The binder covers a stretch of beta sheet on an IS200-like transposase from Eubacteriales, along with neighboring loops and helices. This surface offers an exposed strand edge and a patch of valine, tyrosine and histidine side chains bordered by charged residues.

Target sequence: MKIRRERHRVWSLSYHAVFVVKYRKPCITDEIADFLLDEMRHLLEGWGGELIEGKADRDHLHLLFSLPPDKELARYIGLMKQVSARQVRKKYKEQLKEYLWGDSFWTDGYYLGSTGGANLEVIEEYIKKQGQPKRKYVRKSELS

Starting binder, a 64-residue miniprotein: MSEEQRELIRFFQRFFRKQGTSKETAKRMARDFVESVERNGESSFELAYISDDDEVELFEFERN

All structures and outcomes here are computed predictions about the interface, not measurements.

Trial 1. Would you keep or drop a binder that changes phenylalanine 33 to proline, glutamate 46 to arginine and glutamate 57 to glutamine? On the target, the original residues touch His16 and His62, Ser114 and Leu120, and Lys136, respectively.

Prediction: Drop it; modelled binding suffers greatly, and no reliable complex emerges. Proline may disrupt the binder's second helix, though the mutations are not tested separately.

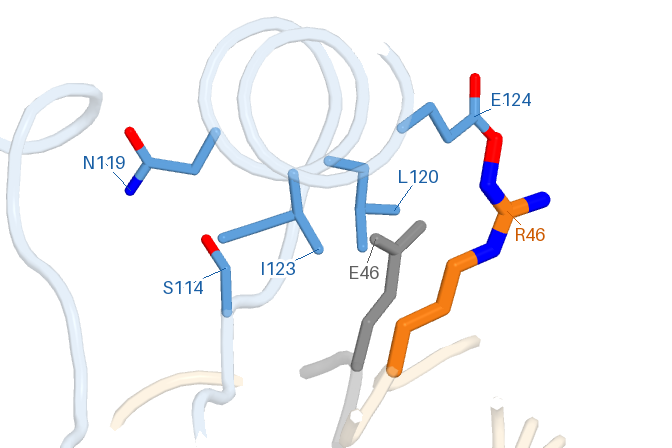
Glutamate 46 to arginine, with the old side chain gray, the new one orange and target residues including Ser114 and Leu120 blue. Each close-up shows one of several predicted models, with close polar atoms joined by dashes; the text follows the consensus of the predictions, so the two can differ.

Trial 2. Does changing phenylalanine 33 to leucine, tyrosine 49 to phenylalanine and phenylalanine 59 to alanine make the starting design bind more tightly? The first rests on target His16 and His62, the second on target Gly109 through Tyr111, the third on target Val138.

Prediction: Yes, tighter binding is expected, and this becomes the current lead. Binder Leu33 retains target His16, Phe49 keeps the tyrosine's contacts, and Ala59 only grazes its neighbor. Binder Phe45 settles against target His16, Gly113 and Ser114, a repacking that may outweigh contacts lost elsewhere.

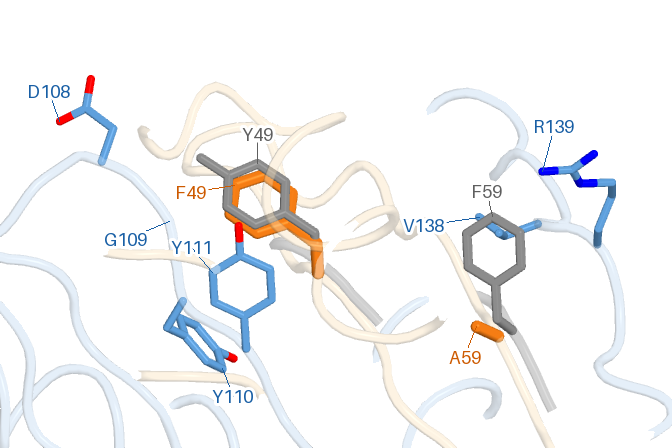
Tyrosine 49 to phenylalanine and phenylalanine 59 to alanine, with target Tyr110, Tyr111 and Val138.

Trial 3. Is it worth changing threonine 25 to serine, phenylalanine 45 to arginine and valine 56 to isoleucine? The threonine hydrogen-bonds to target Tyr23 and Asp59, the phenylalanine covers target His16, and the valine meets target Ile127.

Prediction: Probably not; binding is predicted to fall sharply. The binder cannot be placed with confidence, perhaps partly because a charged side chain replaces a well-seated ring.

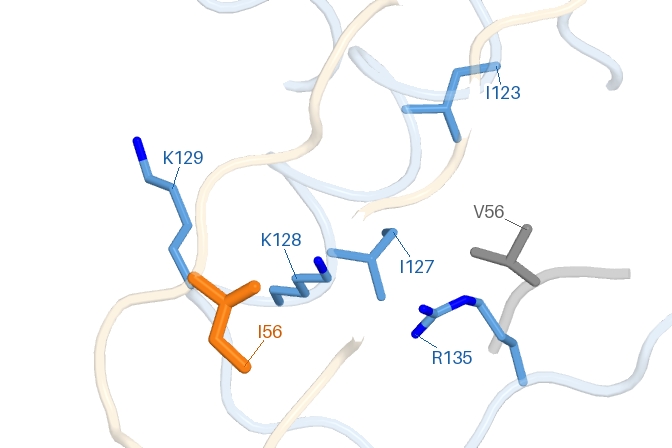
Valine 56 to isoleucine, overlaid on the earlier pose beside target Ile123 and Ile127.

Trial 4. Would you keep or drop aspartate 54 to glycine? The aspartate, in the binder's second strand, only brushes target Gln130 and Gln132.

Prediction: Keep it; computed binding improves, making this the current lead. The glycine merely grazes target Tyr126, so the contacts do not explain the gain.

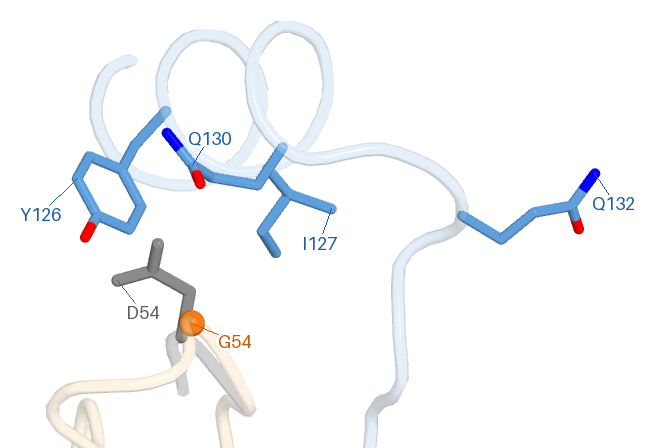
Aspartate 54 to glycine, with target Tyr126, Gln130 and Gln132.

Trial 5. Does changing aspartate 32 to asparagine, serine 43 to glutamate and valine 56 to isoleucine tighten binding? The aspartate forms a salt bridge with target Lys55 and a hydrogen bond with target His60. The serine has no steady partner, and the valine touches target Ile123 and Ile127.

Prediction: No, the variant is expected to bind about as tightly, so the current lead stays. The asparagine hydrogen-bonds to target Lys55, Asp57 and His60, possibly compensating for the salt bridge. The glutamate finds no partner, and the isoleucine retains target Ile127.

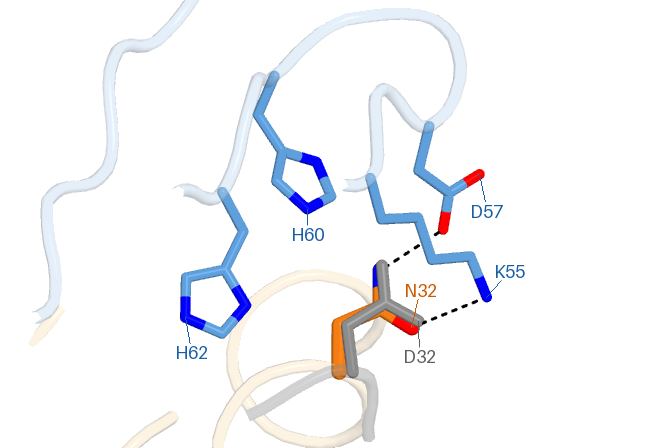
Aspartate 32 to asparagine, with target Lys55, Asp57 and His60.

Trial 6. Are glutamate 42 to serine, valine 56 to isoleucine and leucine 58 to valine worth making? The glutamate hydrogen-bonds to target His16, the valine meets target Ile123 and Ile127, and the leucine pairs its backbone with target Lys136 and Val138.

Prediction: Probably not; weaker binding is predicted. Binder Ser42 touches target Thr115 but not His16, and binder Val58 loses the backbone pairing. Either loss could contribute.

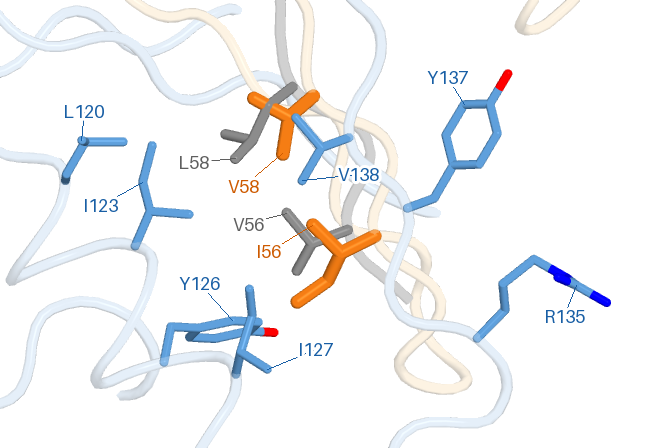
Valine 56 to isoleucine and leucine 58 to valine, with target Ile127, Tyr137 and Val138.

Trial 7. Would you keep or drop threonine 25 to serine alone? From the binder's second helix, the threonine hydrogen-bonds to target Tyr23 and Asp59 and rests against the latter.

Prediction: Drop it; modelled binding suffers. Serine keeps only the bond to target Asp59. Threonine's extra methyl group probably supplies packing and helps orient the hydroxyl.

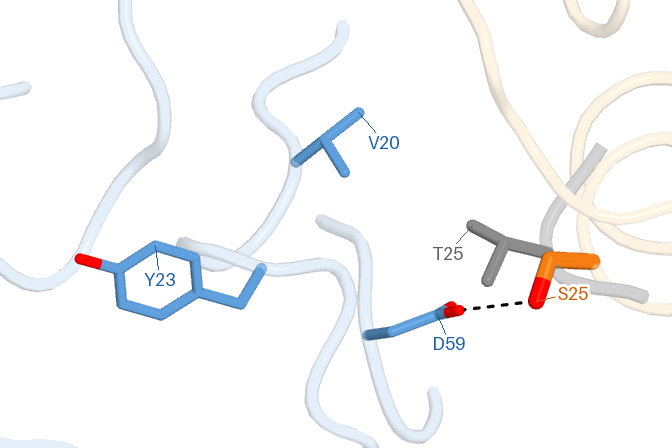
Threonine 25 to serine, with target Val20, Tyr23 and Asp59.

Trial 8. Does changing glutamate 7 to aspartate, lysine 18 to asparagine and glutamate 46 to threonine tighten binding? The first has no steady contact, the second skims target Val138, and the third meets target Ser114, Asn119 and Leu120.

Prediction: Yes, computed binding is tighter, and this becomes the current lead. Binder Asp7 forms a salt bridge with target Arg139, binder Asn18 hydrogen-bonds to target Tyr137, and binder Thr46 retains target Ser114 and Leu120. The first helix seems to hold the target's basic tail better, though no single mutation can be credited.

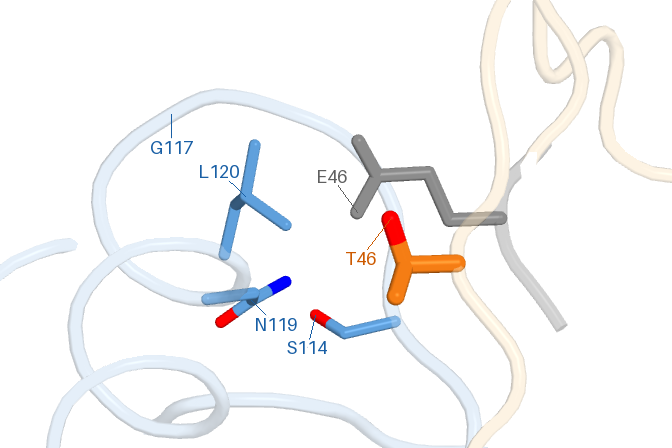
Glutamate 46 to threonine, with target Ser114, Asn119 and Leu120.

Trial 9. Is it worth changing leucine 8 to isoleucine, glutamate 42 to alanine and phenylalanine 45 to arginine? The leucine has no lasting target contact, while the other two both engage target His16.

Prediction: Probably not; binding is predicted to fall. The isoleucine and arginine have no steady partners, and the alanine touches only target Thr115. Losing both histidine contacts may matter, as may the vanished backbone bond between binder Thr46 and target Ser114.

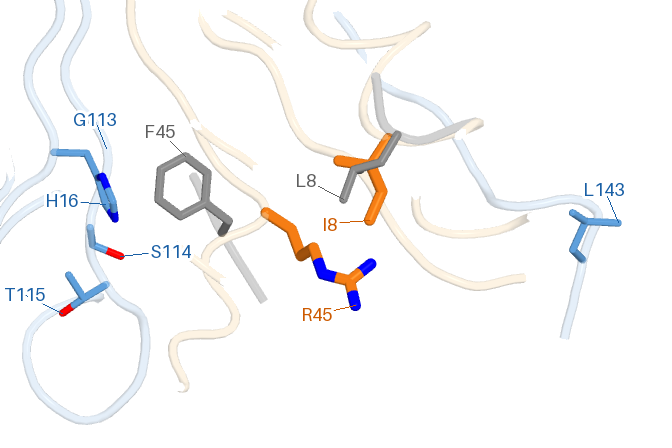
Phenylalanine 45 to arginine and leucine 8 to isoleucine, with target His16, Ser114 and Leu143.

Trial 10. Would you keep or drop valine 37 to isoleucine, alanine 48 to proline and glutamate 57 to glutamine? The valine brushes target His16, the alanine pairs its backbone with target Leu112, and the glutamate forms a salt bridge with target Arg135.

Prediction: Drop them; predicted binding suffers badly, leaving no trustworthy bound structure. Proline lacks a backbone amide hydrogen and plausibly breaks the strand pairing, although the other mutations may contribute.

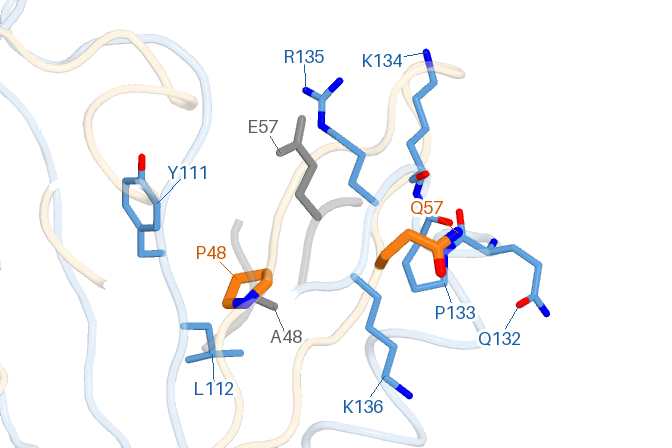
Alanine 48 to proline and glutamate 57 to glutamine, overlaid on the earlier pose beside target Leu112 and Arg135.

Trial 11. Does changing glutamate 55 to tryptophan, glutamate 62 to tyrosine and asparagine 64 to histidine tighten binding? The first forms a salt bridge with target Lys134, the second pairs its backbone with target Arg139, and the third grazes target Ser144.

Prediction: No, looser binding is expected. The tryptophan touches target Lys134 without the charge pairing, the tyrosine's backbone bonds to target Ser141 instead, and the histidine makes only glancing contacts. The target's tail may fit less well as a result.

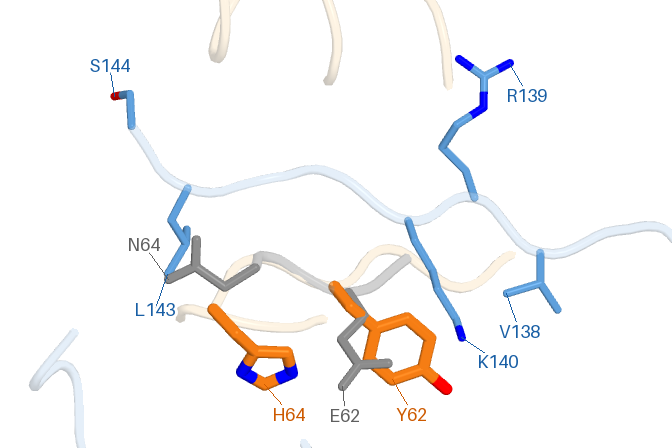
Glutamate 62 to tyrosine and asparagine 64 to histidine, with target Arg139, Leu143 and Ser144.

Trial 12. Is leucine 58 to methionine worth making? The leucine lies against target Pro133 and Lys136, its backbone paired with target Arg135 and Tyr137.

Prediction: Not for binding; little change is expected, and the current lead stays. Methionine touches target Ile123 instead but preserves the backbone bonds, which may matter more than the exact packing.

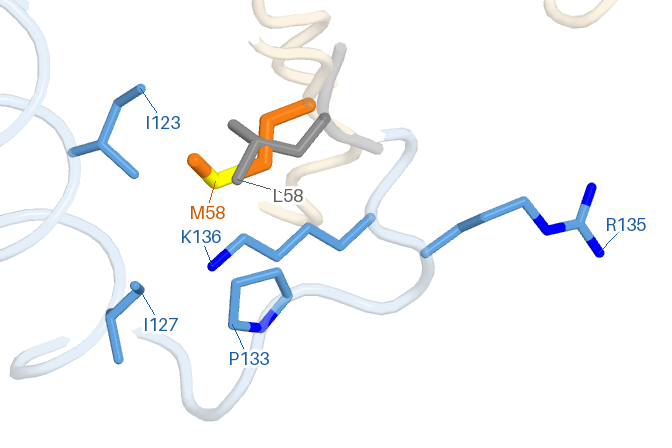
Leucine 58 to methionine, with target Ile123, Pro133 and Lys136.

Trial 13. Would you keep or drop phenylalanine 11 to alanine, phenylalanine 45 to valine and asparagine 64 to aspartate? The first ring lies along target Tyr137 through Arg139, the second covers target His16, Gly113 and Ser114, and the asparagine skims target Ser144.

Prediction: Drop them; computed binding suffers. The replacements make little or no contact, and binder Asp7 and Asn18 lose their bonds to the tail. The smaller side chains probably cannot fill the space the rings occupy.

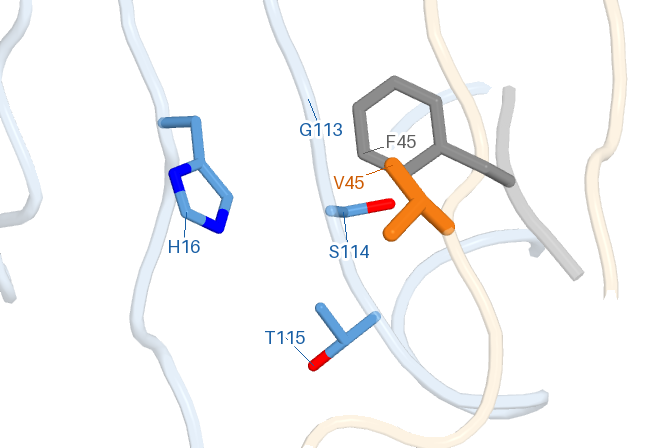
Phenylalanine 45 to valine, with target His16, Gly113 and Ser114.

Trial 14. Does aspartate 7 to tyrosine give tighter binding than the current lead? The aspartate, in the binder's first helix, forms a salt bridge with target Arg139.

Prediction: No, modelled binding is far looser. Tyrosine scarcely reaches target Lys140, and binder Phe11, Val56 and Leu58 each lose some packing. Exchanging a small acid for a bulky ring may unsettle the tail well beyond the lost bridge.

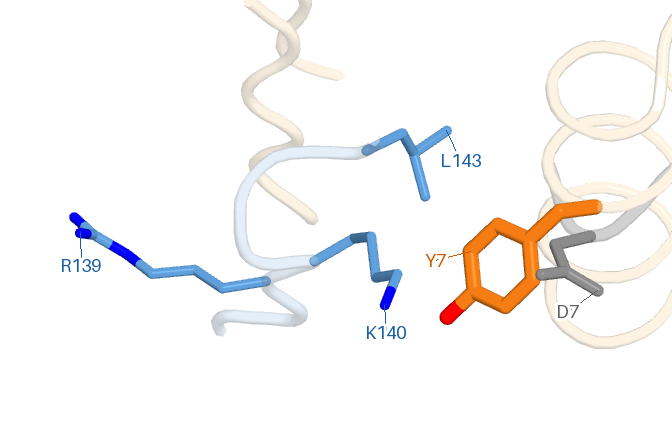
Aspartate 7 to tyrosine, with target Arg139, Lys140 and Leu143.

Trial 15. Is phenylalanine 11 to tryptophan worth making? This ring in the binder's first helix rests on target Tyr137, Val138 and Arg139.

Prediction: Probably not; binding is predicted to fall. Tryptophan meets target Lys140 instead, and binder Asp7 and Asn18 again lose their bonds. Alongside the alanine variant, this suggests a site sized for phenylalanine.

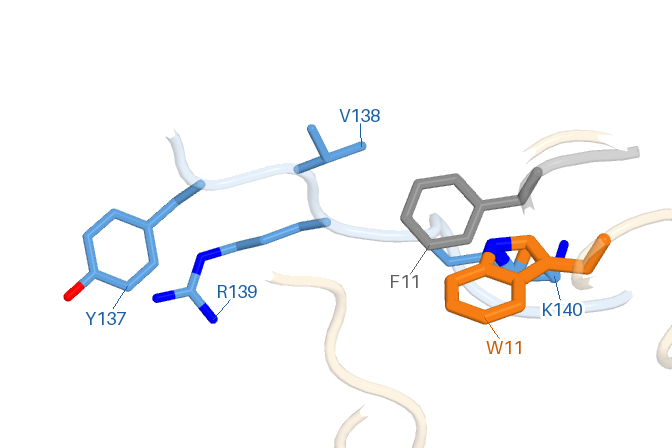
Phenylalanine 11 to tryptophan, with target Tyr137 through Lys140.

Trial 16. Would you keep or drop glutamine 19 to asparagine, glutamate 55 to serine and asparagine 64 to glutamine? The first hydrogen-bonds to target Tyr111, the second forms a salt bridge with target Lys134, and the third brushes target Ser144.

Prediction: Drop them; predicted binding suffers. Binder Asn19 touches target Tyr111 without the hydrogen bond, and binder Ser55 has no steady partner. New packing between binder Gln64 and target Ser141 apparently cannot compensate.

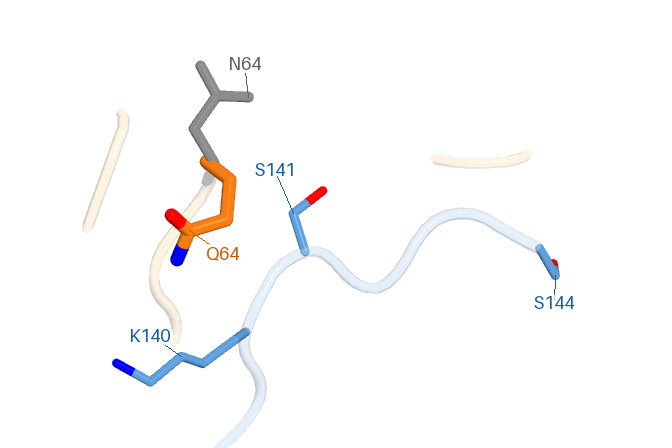
Asparagine 64 to glutamine, with target Lys140, Ser141 and Ser144.

Trial 17. Does arginine 28 to tyrosine tighten binding? From the binder's second helix, the arginine lies against the like-charged target Arg58 and forms a salt bridge with target Asp59.

Prediction: No, far weaker binding is predicted, with no dependable placement of the binder. The salt bridge may matter more than the nearby repulsion, or the ring may fit poorly.

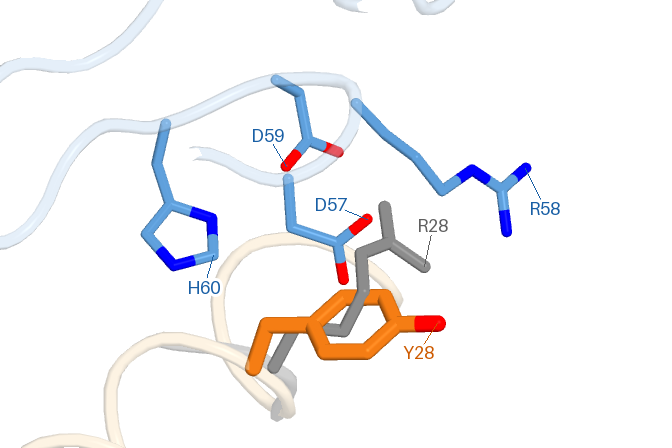
Arginine 28 to tyrosine, overlaid on the earlier pose beside target Asp57, Arg58 and Asp59.

The best design comes from trial 8 and is predicted to bind far better than the start. It carries Leu33, Phe49 and Ala59 from trial 2, Gly54 from trial 4, and Asp7, Asn18 and Thr46 from trial 8.

Final sequence: MSEEQRDLIRFFQRFFRNQGTSKETAKRMARDLVESVERNGESSFTLAFISDDGEVELAEFERN

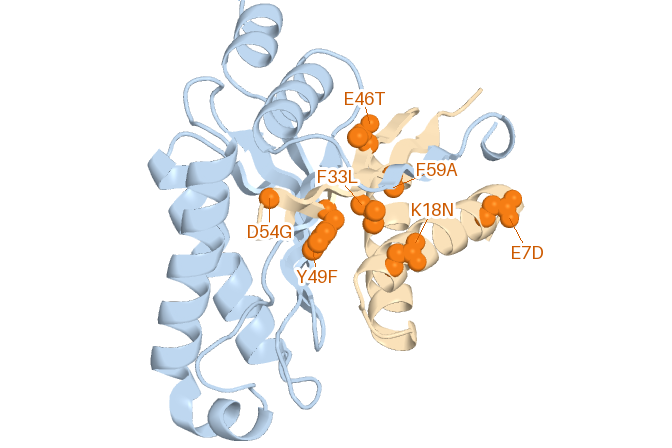
The final complex, with the target pale blue, the binder pale orange and side chains that differ from the start as orange spheres.

The predictions favor a binder that pairs backbones with this target in two places: binder residues 46, 48 and 50 along target Ser114, Leu112 and Tyr110, and binder residues 56 to 62 along the tail. That basic tail suits acids at binder positions 7, 55, 57 and 60, with phenylalanine at 11 and a hydrogen-bonding amide at 18.

On the sheet, the models favor binder Phe45 and Glu42 beside target His16, and binder Phe15, Phe16, Gln19, Met29 and Phe49 around target Tyr111. Target Asp59 is best served by binder Thr25 and Arg28, while binder position 32 appears to accept aspartate or asparagine, and 58 leucine or methionine. The predictions argue against proline in the binder's second helix or first strand, against shrinking or enlarging its ring at 11, and against trading its salt bridges for aromatic bulk.